Shaping a minibinder for a phosphotransferase IIB surface

A site that mixes exposed backbone, polar side chains and greasy patches poses a chemical problem: a binder must cover the nonpolar parts while replacing the hydrogen bonds that the polar parts make with water. Here that site lay on the oligo-beta-mannoside-specific phosphotransferase enzyme IIB component from Bacillota, and its partner was a helical minibinder of 89 residues. All structures and outcomes below were predicted by computation, not measured.

Target sequence: MKKILLACSAGMSTSLLVSRMEEEAKARGIDAEIWAVTQDHVPSEMERADVLLIGPQMHFLKDKFSEIAEELKIPLDVIDHMAYGRVDGKAVLNQALELLSA

Starting binder: GIEKDAEKLIEELKNVKTVNPDEFVDEFLGIISKYEEVIRKSDKAYKEAKKILEKFFKYLEKKAGPKEAEHFKSMYEFFLMFLEEIKNN

Computed backbone of the complex, before any changes:
Amino acid sequence: MKKILLACSAGMSTSLLVSRMEEEAKARGIDAEIWAVTQDHVPSEMERADVLLIGPQMHFLKDKFSEIAEELKIPLDVIDHMAYGRVDGKAVLNQALELLSA
Amino acid sequence: GIEKDAEKLIEELKNVKTVNPDEFVDEFLGIISKYEEVIRKSDKAYKEAKKILEKFFKYLEKKAGPKEAEHFKSMYEFFLMFLEEIKNN
């Protein structure tokens, strides 16, 4: 099971993005757990994640979380701004999967 | 046409009144996505949209403490990049 963590603000766009990623994973037969947390909960939730994607509206947090990601040996990236803005679950899921296969 | 839709885009952006980030981020995303073609095809609409977002985020940054101001600046930078990518698509 692939465990994909999103660091995003709470909101309808974040919930919809997770839902669309889940729909795409199910359609492709990918066994994934996908969830989003606010910035204060990211460090604790990273401990059980295989990959972290950061919402582009909080891109300044990348350096902070990179230190933790290096310790935990998990890949991290900022969500592509067009994929996020369009709530493109397929593109964001592909971004996560690409990081996991590197 | 494009000019009529540009006026609607501008009016909708100006009518975002909430100061709650969870709400205004969603509202701005919805509006910008709805009018992507207008932004792409009209330099005037693109520049006006940037101006409205700048005024909105400058107001928030002015009222915010340092930590919150950093967050609002990051949100503004995201929206600028989103608009620019649409324009250059």

Binder helix 2 faced target M12, S13 and Y84 to R86, while helix 4 ran past target P56 to F60, H81 and M82. Each variant was made from, and compared with, the incumbent, the best design so far. Mutations always refer to the binder.

The first variant combined S33Y and E85M, and the predicted verdict was a greatly impaired binder. Binder S33 had hydrogen-bonded to the backbone of target G85, and binder E85 had rested against target H81 and M82. The variant could not be placed reliably. Tyrosine may have fitted poorly against the backbone, but neither mutation was tested alone.

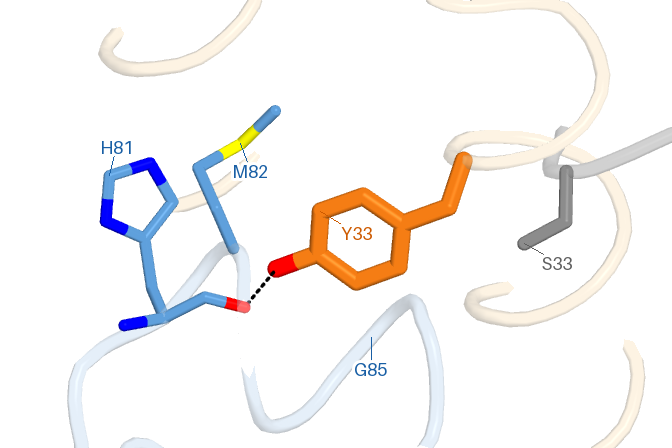
S33Y near target H81, M82 and G85, with the old side chain gray, the new one orange and target residues blue. These views use one predicted model apiece and draw its polar contacts as dashes; the text counts only contacts that most of the models share.

What D26S with F78W did was lower the predicted affinity. Binder D26 had hydrogen-bonded to the backbone of target M12 and S13 and to the S13 side chain, while binder F78 had nestled among target P56, Q57, H81 and Y84. No dependable pose emerged, so a lost carboxylate and an oversized ring both remained plausible causes.

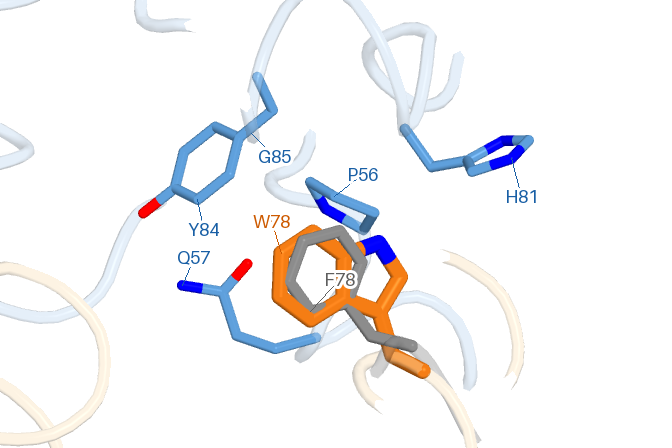
F78W among target P56, Q57, H81, Y84 and G85.

In the predictions, L29G with S74T appeared to compromise binding severely. Binder L29 had covered target Y84 and G85, and binder S74 had hydrogen-bonded to target H59 and the Q57 backbone. The new pose was uncertain. Glycine removes packing surface and loosens helices, while threonine adds a branch, and either could have hurt.

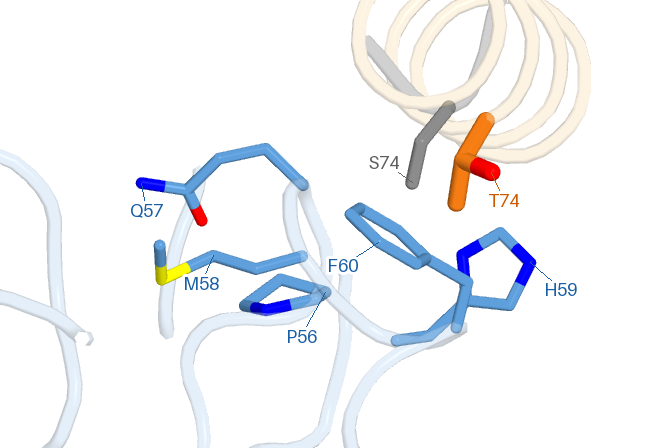
S74T, with the variant laid onto the earlier pose, beside target P56 to F60.

The binder bearing D22A and S33A was predicted to engage the target about as tightly as the incumbent, and was not kept. Binder position 22 only grazed the loop around target A10, before and after. Alanine at 33 gave up the hydrogen bond to target G85, suggesting that serine's bond had been worth little.

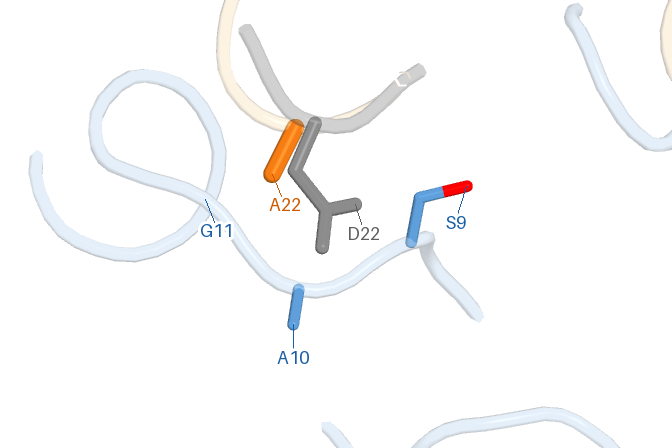
D22A beside target S9, A10 and G11.

Y59E made the binder inferior to the incumbent in modelled binding. Binder Y59, in helix 3, had no lasting target contact, and the variant found no trustworthy pose, so contacts did not explain the result. Replacing an aromatic ring with a charge may have disturbed the binder's own fold.

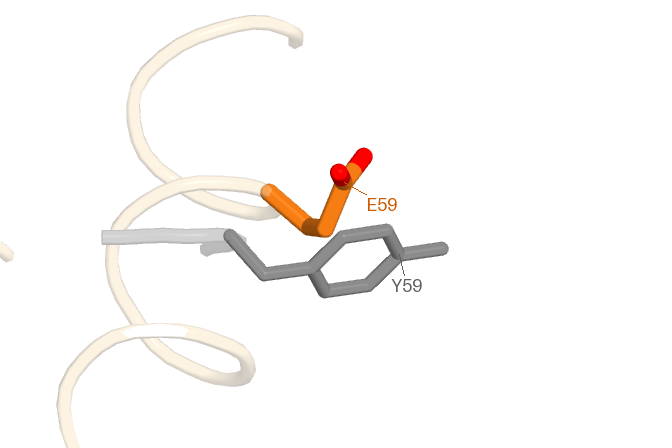
Y59E, with no target residue close enough to draw.

For L29Q with E70Y, the computed verdict was an impaired binder. Binder L29 had lain against target Y84 and G85, and binder E70 against target F60; the new contacts could not be assigned. Both glycine and glutamine at 29 had now accompanied losses, consistent with a need for a nonpolar side chain, although each came with another mutation.

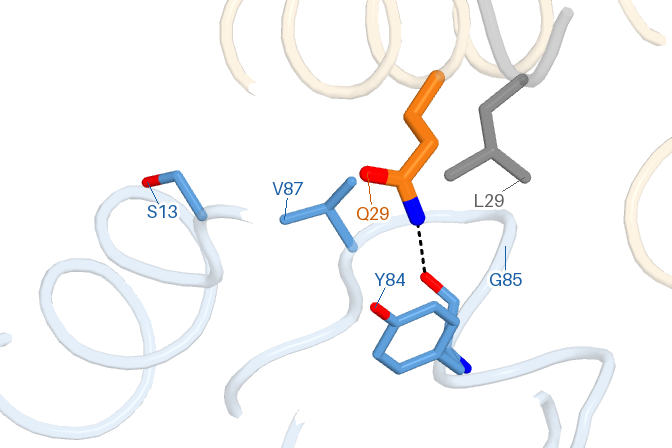
L29Q near target S13, Y84, G85 and V87.

The effect of M75I was to raise the predicted affinity, and this variant became the incumbent. Both side chains merely brushed target Q57, but their neighbors in helix 4 rearranged. Binder H71 and S74 settled against target M58, and S74 also against target H59, while giving up its Q57 backbone bond and F60 packing. The stiffer, branched isoleucine probably acted indirectly, by reseating the helix.

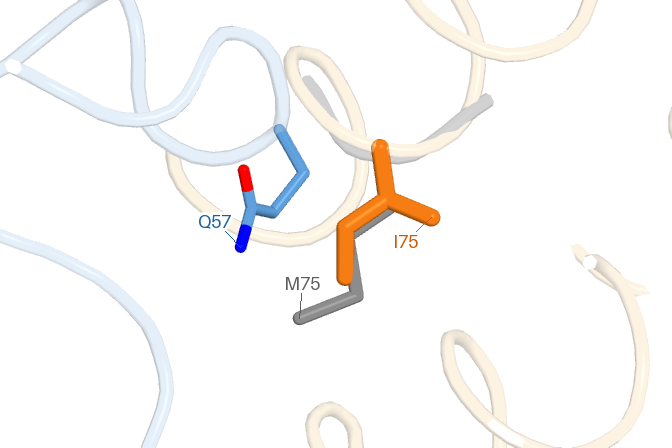
M75I beside target Q57.

D22S with I75H appeared to weaken predicted binding. Binder S22 hydrogen-bonded to the backbone of target G11 and S13, and binder H75 to target S9 and Q57. However, the pose shifted, and binder D26 lost its hold on target G11 and M12. The new hydrogen bonds apparently did not repay the arrangement they displaced.

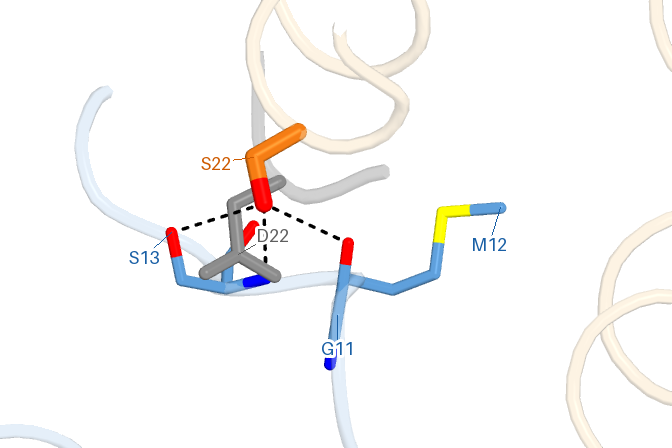
D22S, with the old binder laid onto the new pose, beside target G11, M12 and S13.

With S33R and N89Q, the binder was expected to engage the target more tightly than the incumbent, and both mutations were carried forward. Where serine had by then only skimmed target G85, arginine hydrogen-bonded to that backbone and lay along target G85, R86 and V87. Q89, at the binder's end, reached a hydrogen bond with target R86. Greater reach plausibly helped at either position, but the credit could not be divided.

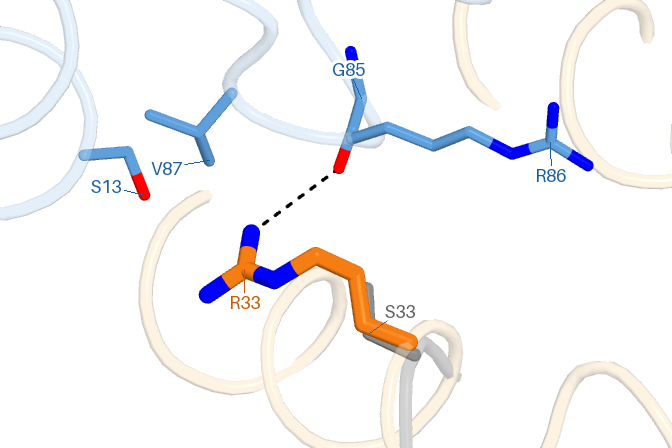
S33R near target S13, G85, R86 and V87.

D26P with I75A left the binder inferior to the incumbent in computed binding. Proline touched target S13 but made none of aspartate's hydrogen bonds, and it may also have strained helix 2. Binder A75 and S74 gained bonds to the backbone of target Q57, apparently too little to compensate.

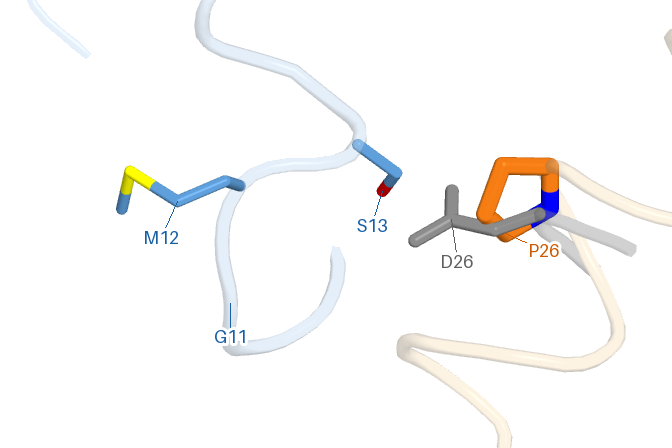
D26P beside target G11, M12 and S13.

The next variant paired F78H with F82I, and the predicted verdict was a severely impaired binder. Binder F78 had occupied the patch between target P56 and Y84, and binder F82 had covered target M82, G85 and R86. No reliable pose remained. A more polar ring and a smaller branched side chain presumably covered this surface less well.

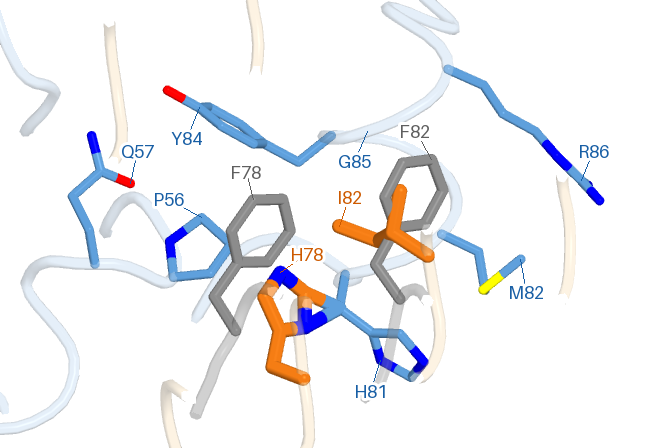
F78H and F82I facing target P56, Q57, H81, M82 and Y84 to R86.

What D26I with F82S did was cut the predicted affinity sharply. The complex could not be modelled with confidence, but the chemistry suggested a double mismatch. Isoleucine offered no side-chain hydrogen bonds to target M12 and S13, while serine offered little nonpolar surface to target M82.

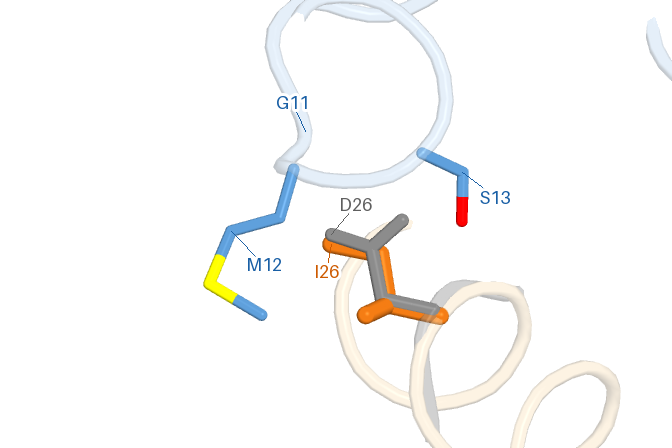
D26I, with the variant laid onto the earlier pose, beside target G11, M12 and S13.

D26K alone appeared to compromise predicted binding badly. Lysine still touched target M12, but all of aspartate's hydrogen bonds vanished, and packing on target M58 was lost too. Target M12 and S13 sit at the start of a helix, where free backbone NH groups welcome a negative charge. Aspartate probably capped that helix end, which a cation cannot do.

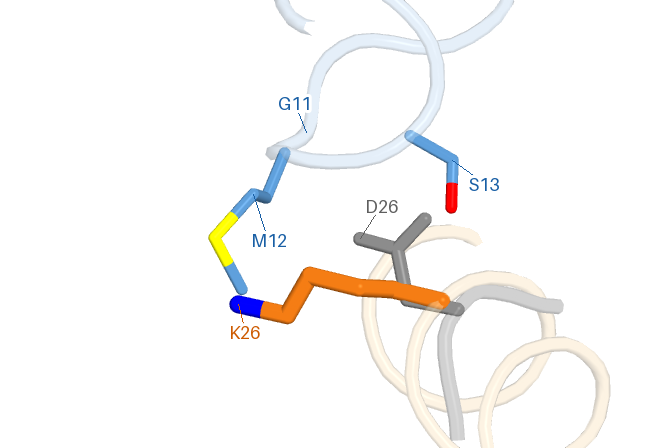
D26K beside target G11, M12 and S13.

The binder bearing D26S and E77Y was predicted to engage the target far less tightly than the incumbent. Serine kept the bonds to target S13 but lacked the M12 backbone bond and the charge, so it seemed only a partial substitute. Tyrosine at 77 lost glutamate's hydrogen bond to target H59 and found no stable replacement.

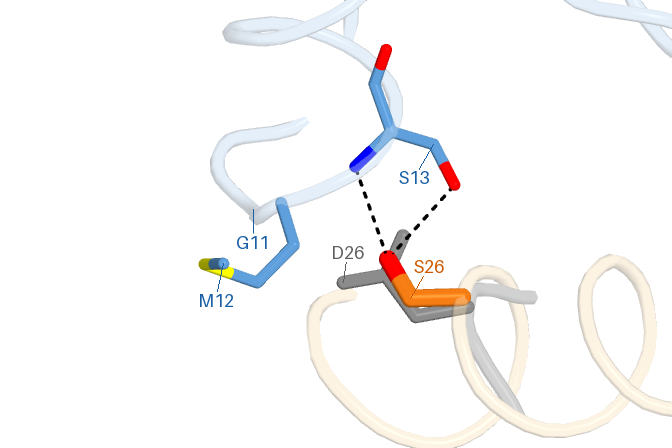
D26S beside target G11, M12 and S13.

F24A with F57L made the binder superior in modelled binding, and this variant became the incumbent. Neither position, in helices 2 and 3 respectively, held a lasting target contact before or after, and some packing on target Q57, R86 and V87 was even lost. Contacts therefore did not explain the gain; smaller side chains may have let the binder's helices settle differently.

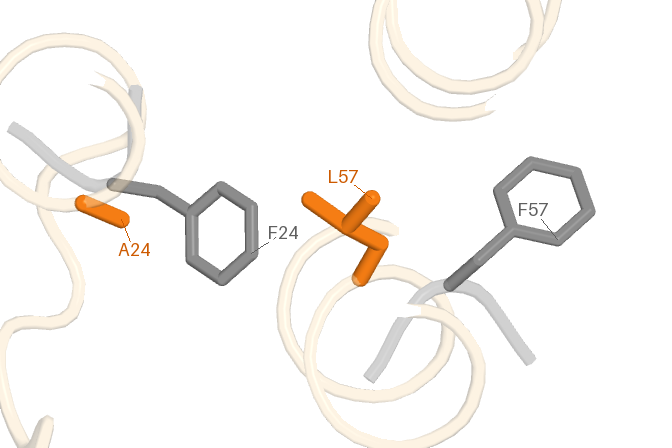
F24A and F57L, with no target residue close enough to draw.

For E77T, the predicted verdict was a roughly equivalent binder, and the incumbent stayed. Threonine dropped the hydrogen bond to target H59, while binder H71 regained contact with target M58. That bond thus seemed dispensable, which pointed to D26S in the earlier pairing with E77Y, without clearing the bulky tyrosine.

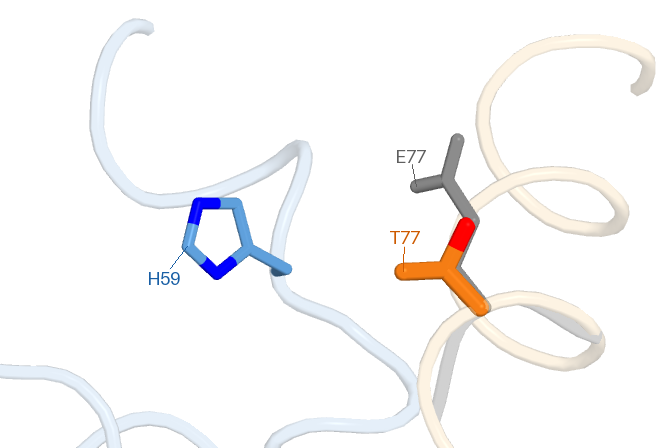
E77T beside target H59.

The best design overall carried F24A, S33R, F57L, M75I and N89Q. It ranked far above the start in predicted binding, and its interface was modelled with confidence.

Final binder: GIEKDAEKLIEELKNVKTVNPDEAVDEFLGIIRKYEEVIRKSDKAYKEAKKILEKFLKYLEKKAGPKEAEHFKSIYEFFLMFLEEIKNQ

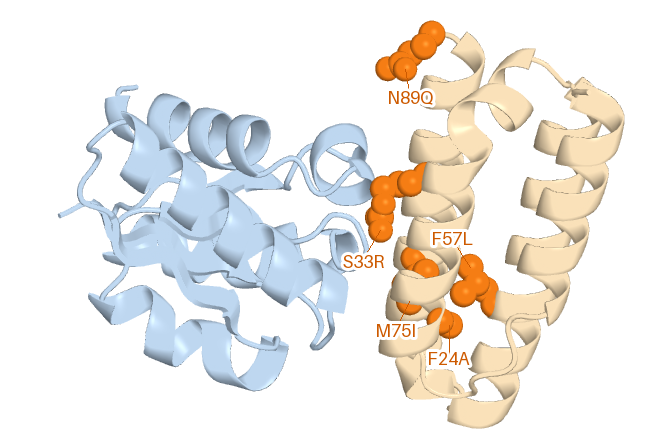
The final complex, with the target pale blue, the binder pale orange and side chains that differ from the start as orange spheres.

The predictions favored aspartate at binder position 26, hydrogen-bonded to target M12 and S13; every variant that replaced it fell behind. They also favored leucine at 29 and phenylalanines at 78 and 82, covering the surface around target P56, M82 and Y84, although those positions were changed only in pairs. Long polar side chains, arginine at 33 together with glutamine at 89, suited target G85 and R86. Isoleucine at 75, and the pair of alanine at 24 and leucine at 57, seemed to help indirectly, while positions 22 and 77 tolerated alanine and threonine respectively.

By the same predictions, a designer should avoid removing or reversing the charge at binder position 26, shrinking the nonpolar contact residues or making them polar, replacing binder Y59 with an acid, and adding hydrogen bonds at the cost of dislodging binder D26.